Mutational analysis of a minibinder against a bacterial PIN family toxin

The target was a putative PIN family toxin component of a bacterial toxin-antitoxin system.

Target sequence: MRAVADTDVYIFALNFGGTSEEILGLGRARTIQLFISPSILEEIEEVLLRKFYWSARNIREATTAIQELAQLIHPREAIHLITEDEPDNRILECAVEANADCVITGDRHLRQLKTFRGIPIVNSREFIGAYGARDLGG

Starting binder sequence: SDEEDEILEKSYSIPFSMKESAMKRVHENKQKGKKKIAAKIEKLLNQIIKKAVDKIDDFEKNGGDSKLLKEVEQLAKEFEKKVDEIEKQ

Predicted complex (target, then binder):
Amino acid sequence: MRAVADTDVYIFALNFGGTSEEILGLGRARTIQLFISPSILEEIEEVLLRKFYWSARNIREATTAIQELAQLIHPREAIHLITEDEPDNRILECAVEANADCVITGDRHLRQLKTFRGIPIVNSREFIGAYGARDLGG
Amino acid sequence: SDEEDEILEKSYSIPFSMKESAMKRVHENKQKGKKKIAAKIEKLLNQIIKKAVDKIDDFEKNGGDSKLLKEVEQLAKEFEKKVDEIEKQ
């Protein structure tokens, strides 16, 4: 399973934990292959710094840890499909470059697409239901 | 369902909004030299966020009814009232 998680999955996991942290745990265990790009990392950093007042040191530790659980890739195609939320396009670019099997997001703009170039767009609940801990326990 | 997905999306946004607002108040109190007030706000935030996240996590894993959003909204309102009380000290 090759997956791209949206920026908010990482931010939620880092600040709150929950199901988002469990999804990242699947990447850490290599049960799924998570992919991330420099643009997604930059958005994570910006939100942690500007909205949540994280220190530069803590941000570096978080992005280092993220790069240990997700493979860093460099999208070569620019996508400008989503006009309401430009960062959503960075998620799609990463998914195309990764040959992802799915995109994991709760964002309404991405979710309304349902699929993009044959790549399903699912929320965390759908992902856990199809791929969840019960399958991992077996 | 689309309704359950919308409830979940809205419920997820509340911890983000609550933390963003709280950390701004924590930062402002620290800039005014009110470190004890800032620490109290941050401790309260962590306690209430844990409750909200546990409810969202349970809904994601076990399903549930439409009460999730109302419960998470009530936790956010409880937080704001308590922060206001802390800042009056």

All structures, and the effect of each mutation on binding, were computed predictions rather than measurements.

Predicted affinity after mutation of binder glutamate 20 to phenylalanine, in helix 1, turned out far lower, and the starting design remained the current lead. Both side chains lay against target Lys51, but the ring could not complement its positive charge. This mismatch, and a lost hydrogen bond between binder Lys19 and target Asn15, may explain the drop.

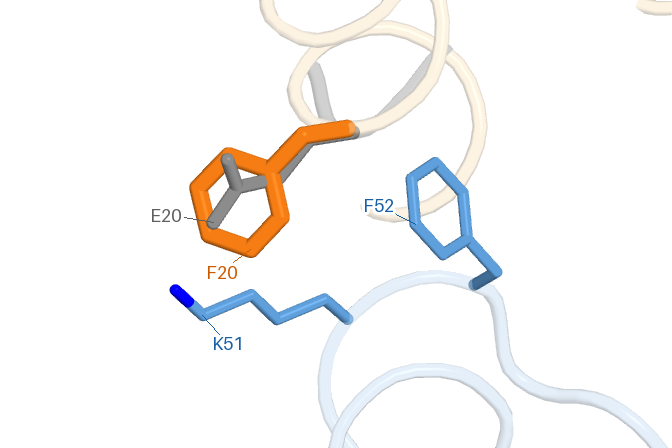
Glutamate 20 (old side chain, gray) to phenylalanine (new, orange), with target Lys51 and Phe52 in blue. In every panel, a dashed line is a polar contact in that particular model; the text follows the consensus of the predictions, so the two can differ.

A double mutation, lysine 19 to isoleucine in helix 1 and glutamate 60 to arginine in helix 2, greatly weakened modelled binding. Lys19 had hydrogen-bonded to target Asn15 and rested against target Phe16 and Phe52, while Glu60 had hydrogen-bonded to target Thr19. The mutant could not be placed reliably on the target. Loss of either polar contact was a plausible cause, but the two mutations were not separated.

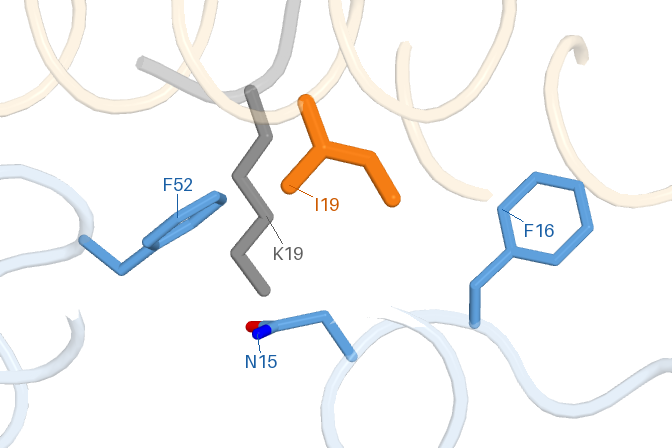
Lysine 19 to isoleucine, with target Asn15, Phe16 and Phe52.

Mutating tyrosine 12 to lysine in helix 1 was predicted to raise binding, and this mutant became the current lead. Like the tyrosine, the lysine lay against target Phe12, suggesting that its aliphatic stem could stand in for a ring. Binder Glu9 lost its salt bridge to target Arg108, and the contacts did not account for the gain.

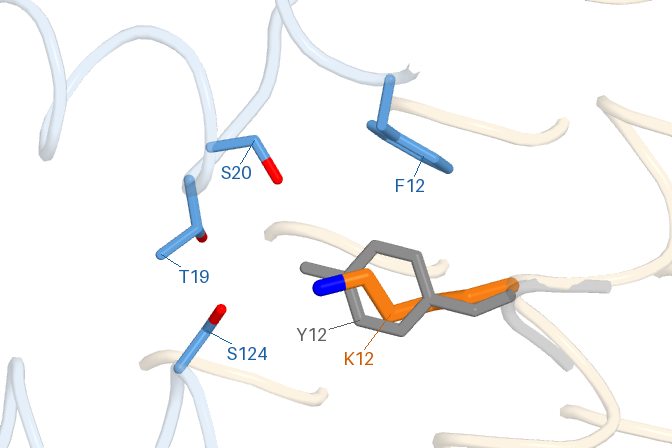
Tyrosine 12 to lysine, with target Phe12, Thr19, Ser20 and Ser124.

Computed affinity following glutamate 4 to phenylalanine in helix 1 and aspartate 57 to leucine in helix 2 was far below that of the current lead. Glu4 had formed a salt bridge with target Arg125, and Asp57 a hydrogen bond with target Thr19. Neither hydrophobic replacement found a stable partner, and the binder shifted, separating its Leu8 from target Arg125 and its Pro15 from target Phe12. One or both polar contacts may have helped to orient the helices.

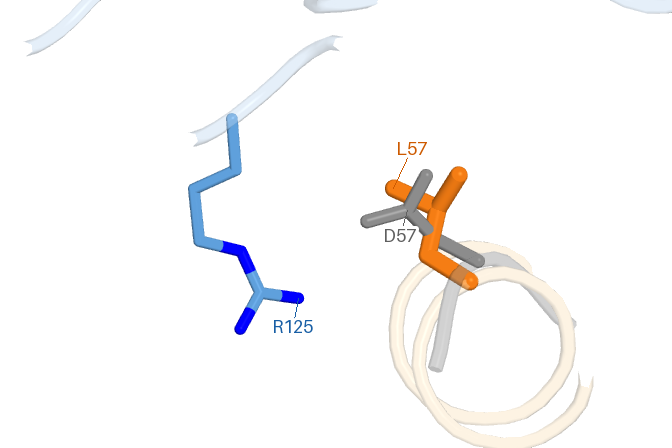
Aspartate 57 to leucine, with target Arg125 and the earlier binder superimposed on the new pose.

Two helix 1 mutations, glutamate 4 to leucine and phenylalanine 16 to leucine, sharply weakened predicted binding. Binder Phe16 had nestled among target Asp8, Ile11, Phe12, Phe16 and Phe52, a largely aromatic site that leucine would probably fill less well. Leu4 could not preserve the salt bridge to target Arg125. No dependable binding geometry emerged, and the loss could not be assigned to either mutation alone.

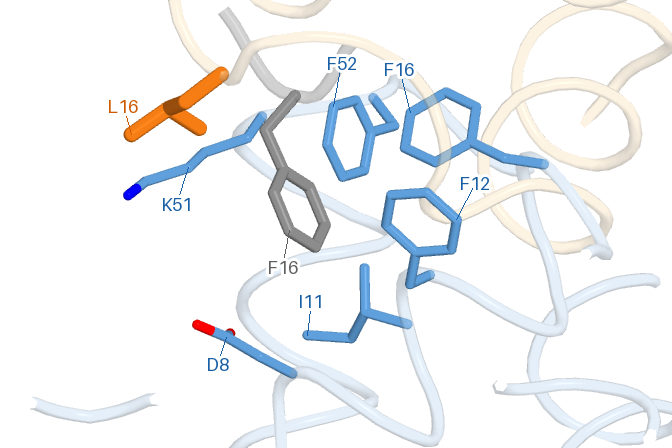
Phenylalanine 16 to leucine, overlaid on the earlier design's pose, with target Asp8, Ile11, Phe12, Phe16, Lys51 and Phe52.

Introducing lysine 24 to histidine in helix 1 and valine 53 to isoleucine in helix 2 lowered modelled binding. His24 hydrogen-bonded to target Tyr53, which the lysine had only grazed, and Ile53 kept the valine's contacts with target Phe12 and Phe16. Binder Pro15, however, parted from target Phe12, so disturbed packing may have outweighed the new bond.

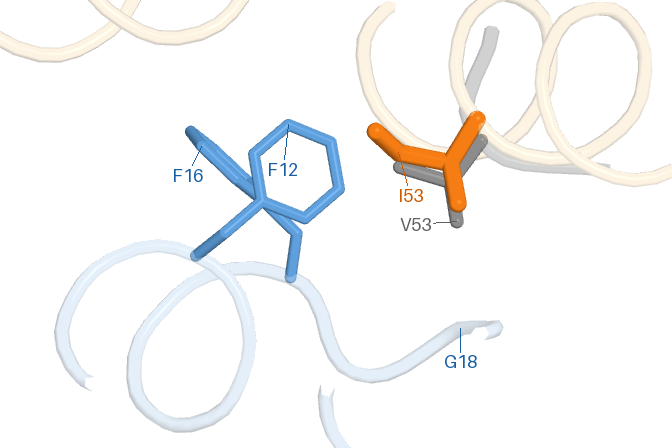
Valine 53 to isoleucine, with target Phe12, Phe16 and Gly18.

Expected affinity following glutamate 60 to tyrosine came out lower. The glutamate had hydrogen-bonded to target Thr19 and the backbone of target Arg125, whereas the tyrosine lay against both and target Ser124 without such bonds. Binder Lys61 also lost its salt bridge to target Glu22, and binder Pro15 its contact with target Phe12. Aromatic bulk appeared a poor substitute for the carboxylate.

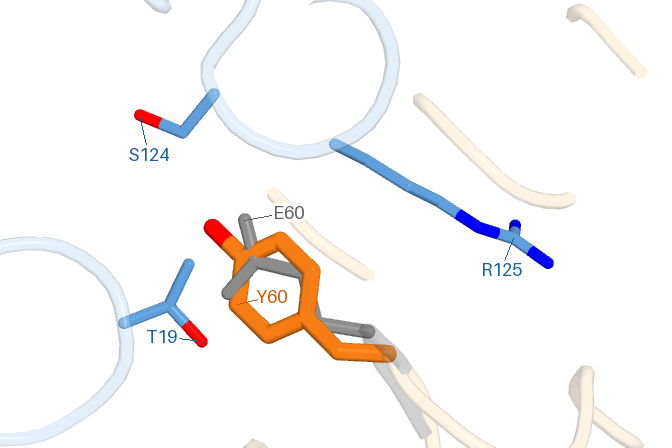
Glutamate 60 to tyrosine, with target Thr19, Ser124 and Arg125.

A pair of charge-removing mutations, aspartate 5 to asparagine in helix 1 and aspartate 57 to threonine, strengthened predicted binding and joined Lys12 in the current lead. Asp5 had formed salt bridges with target Arg111 and Arg125 but sat near the like-charged target Glu126. Neutral Asn5 hydrogen-bonded to target Asn123, Arg125 and Glu126, and binder Glu9 gained a bond to target Asn123. Thr57 only brushed target Gly18 and Thr19, giving up a hydrogen bond but removing a negative charge near target Glu22. Reduced repulsion at either site may have helped, although the earlier Leu57 double mutant showed that neutralizing position 57 did not guarantee a gain.

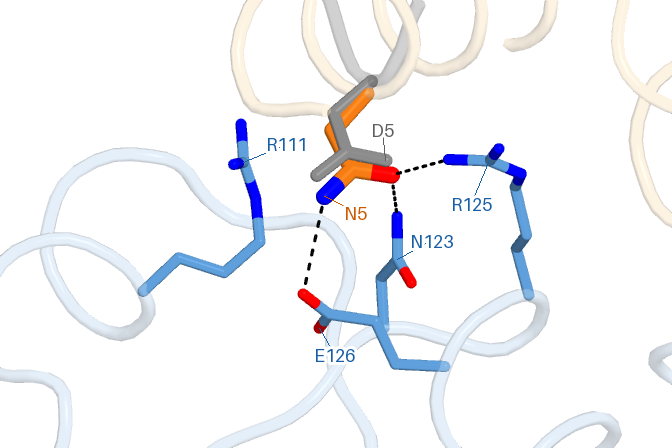
Aspartate 5 to asparagine, with target Arg111, Asn123, Arg125 and Glu126.

Introducing glutamate 6 to aspartate and proline 15 to leucine, both in helix 1, left computed binding essentially intact, and the current lead was kept. Position 6 had no consistent partner in either form. Leu15 met target Phe12 and Phe16 as the proline had, suggesting that either nonpolar side chain suited these rings.

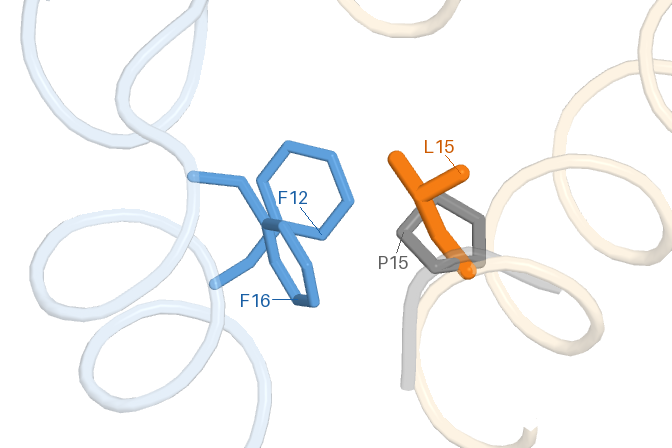
Proline 15 to leucine, with target Phe12 and Phe16.

Predicted affinity following methionine 23 to phenylalanine in helix 1 proved far lower. The ring kept the methionine's contact with target Phe52 and added target Tyr53. Although contacts formed elsewhere with target Ser124 and Arg125, binder Asn5 lost its bond to target Arg125, and binder Pro15 and Phe16 drew away from target Phe12 and Asp8, respectively. The rigid ring may have displaced the helix where flexible methionine could adapt.

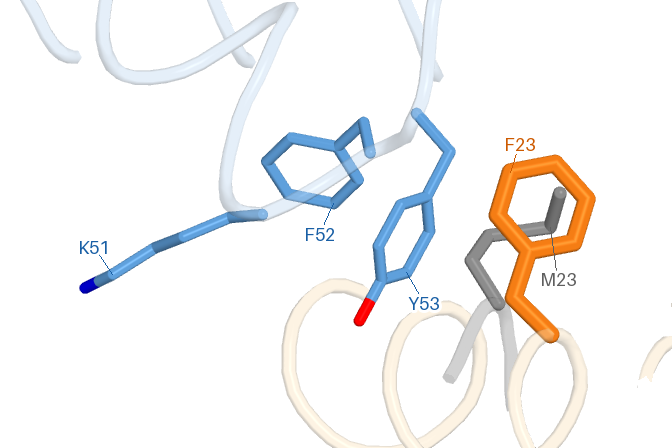
Methionine 23 to phenylalanine, with target Lys51, Phe52 and Tyr53.

Two nonpolar mutations, proline 15 to leucine and isoleucine 41 to valine, left modelled binding about as it was and were not retained. Leu15 again rested on target Phe12 and Phe16, while position 41, in helix 2, made no lasting target contact before or after.

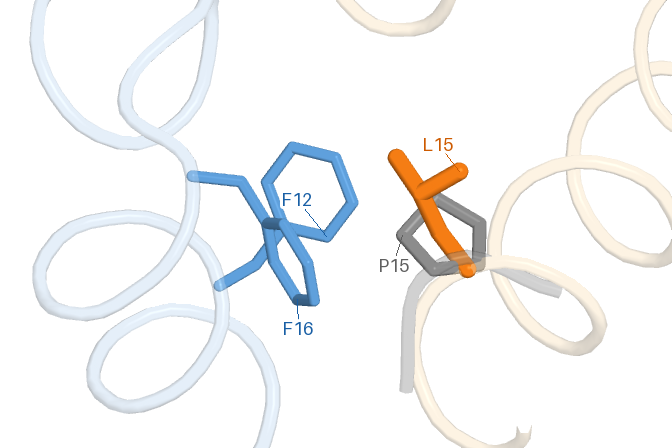
Proline 15 to leucine, beside target Phe12 and Phe16.

Mutating isoleucine 7 to methionine in helix 1 was predicted to leave binding much the same. Neither residue engaged the target consistently. Binder Asp2 gained a salt bridge to target Lys114 and binder Phe59 reached target Arg125, but the mutant did not replace the current lead.

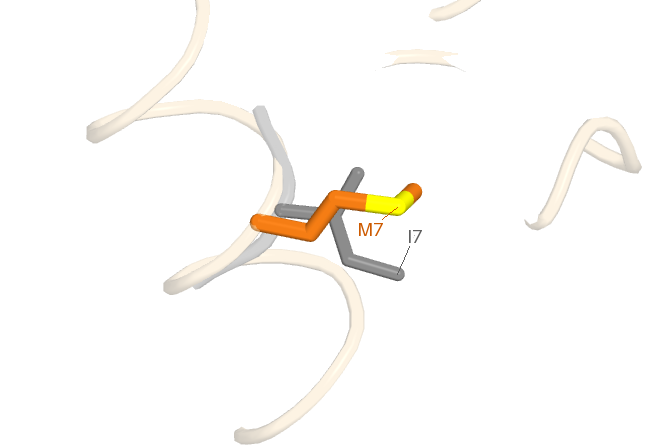
Isoleucine 7 to methionine, with no target residue near enough to be drawn.

Computed affinity following aspartate 2 to glutamate and proline 15 to leucine was roughly unchanged, and neither was adopted. At the start of helix 1, Asp2 had scarcely reached target Lys114, whereas the longer Glu2 formed a salt bridge with target Arg111. Leu15 preserved the contacts with target Phe12 and Phe16. A salt bridge at this edge may have been too exposed to add much.

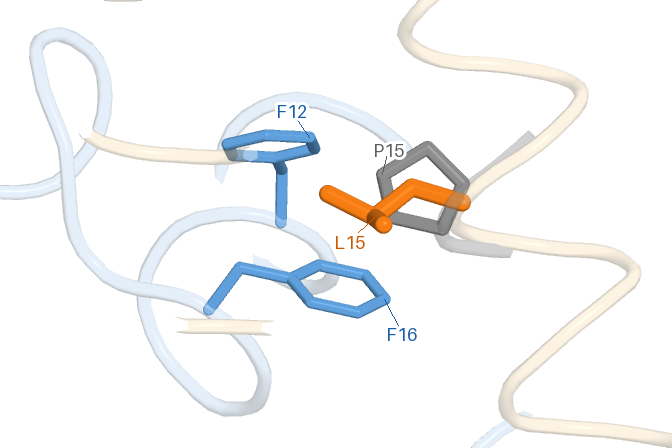
Proline 15 to leucine, shown with target Phe12 and Phe16.

The helix 1 pair of proline 15 to leucine and valine 26 to isoleucine left expected binding level with the current lead, which was kept. Leu15 covered target Phe12 and Phe16 as before, and neither residue at position 26 had a regular partner. New hydrogen bonds from binder Lys12 and Glu60 to target Ser124 brought no evident benefit.

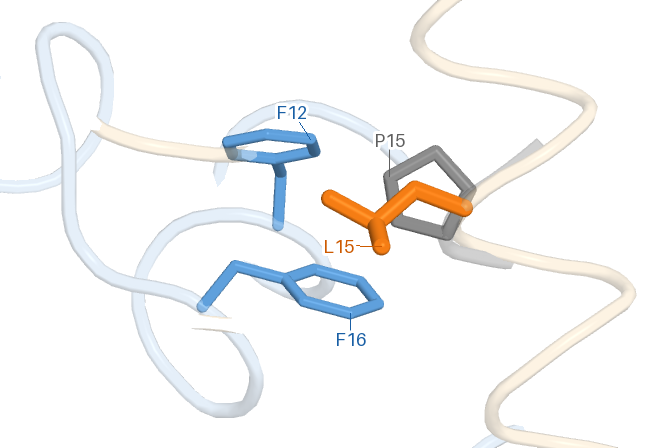
Proline 15 to leucine, alongside target Phe12 and Phe16.

Introducing aspartate 2 to glutamate and lysine 61 to histidine made little difference to predicted binding, and neither was carried forward. Glu2 again paired with target Arg111 but also approached the negative target Glu126. In helix 2, His61 replaced the salt bridge to target Glu22 with a hydrogen bond, while binder Met23 lost contact with target Phe52. These changes may have been minor or offset one another.

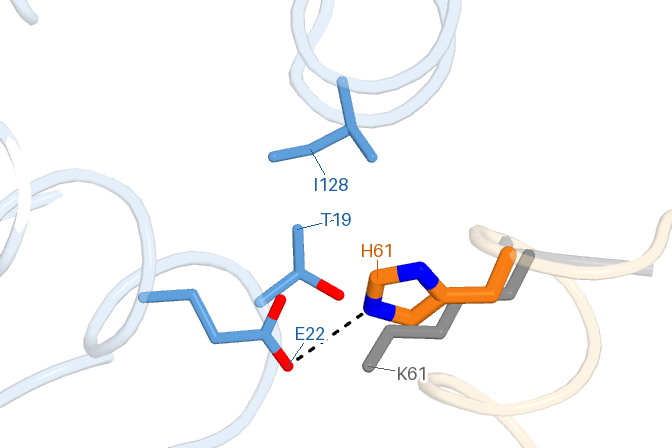
Lysine 61 to histidine, with target Thr19, Glu22 and Ile128.

Modelled affinity following glutamate 6 to aspartate alone turned out about the same, and the current lead stood. The glutamate had no stable partner and the aspartate only skimmed target Arg111, consistent with a peripheral position.

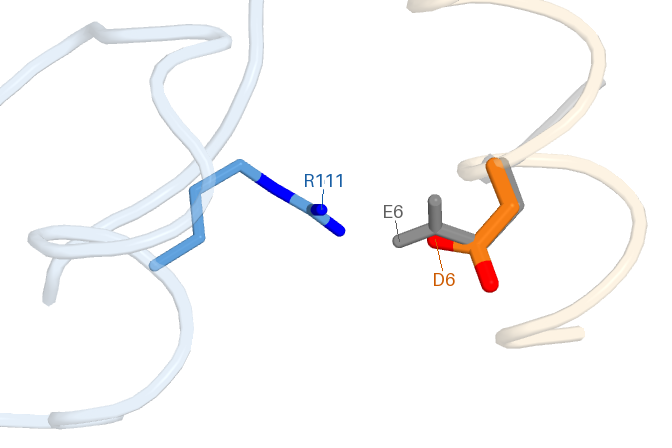
Glutamate 6 to aspartate, with target Arg111.

The best design combined aspartate 5 to asparagine, tyrosine 12 to lysine and aspartate 57 to threonine. Its interface was modelled with confidence, and its predicted binding was far better than that of the starting design.

Final binder sequence: SDEENEILEKSKSIPFSMKESAMKRVHENKQKGKKKIAAKIEKLLNQIIKKAVDKITDFEKNGGDSKLLKEVEQLAKEFEKKVDEIEKQ

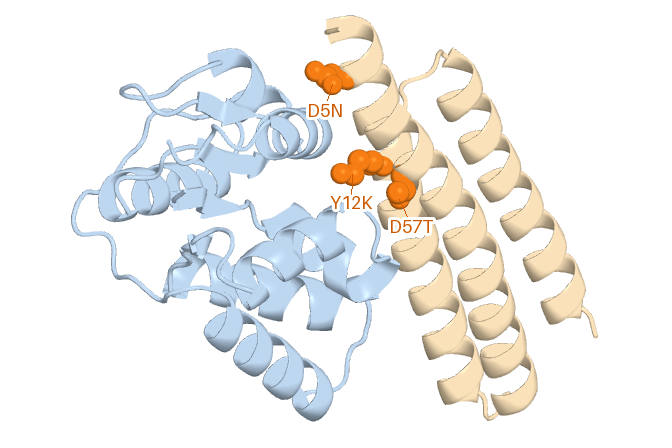
The final complex, with the target in pale blue, the binder in pale orange and the mutated side chains as orange spheres.

Overall, the predictions favored a binder that covered the target's aromatic patch of Phe12, Phe16 and Phe52, using phenylalanine at binder position 16, proline or leucine at 15, flexible methionine at 23, aliphatic residues at 49 and 53, and lysine rather than tyrosine at 12. Around this core they favored matched polar side chains: binder Lys19 for target Asn15, binder Glu20 for target Lys51, binder Glu60 for target Thr19 and binder Glu4 for target Arg125, although positions 4, 16, 19 and 53 were changed only in double mutants and 49 not at all. Neutral polar residues at binder positions 5 and 57 were jointly preferred to aspartates near target Glu126 and Glu22. The predictions disfavored phenylalanine at 20 or 23, tyrosine at 60, and combinations that made polar contact residues hydrophobic, while conservative mutations at the periphery offered no clear gain.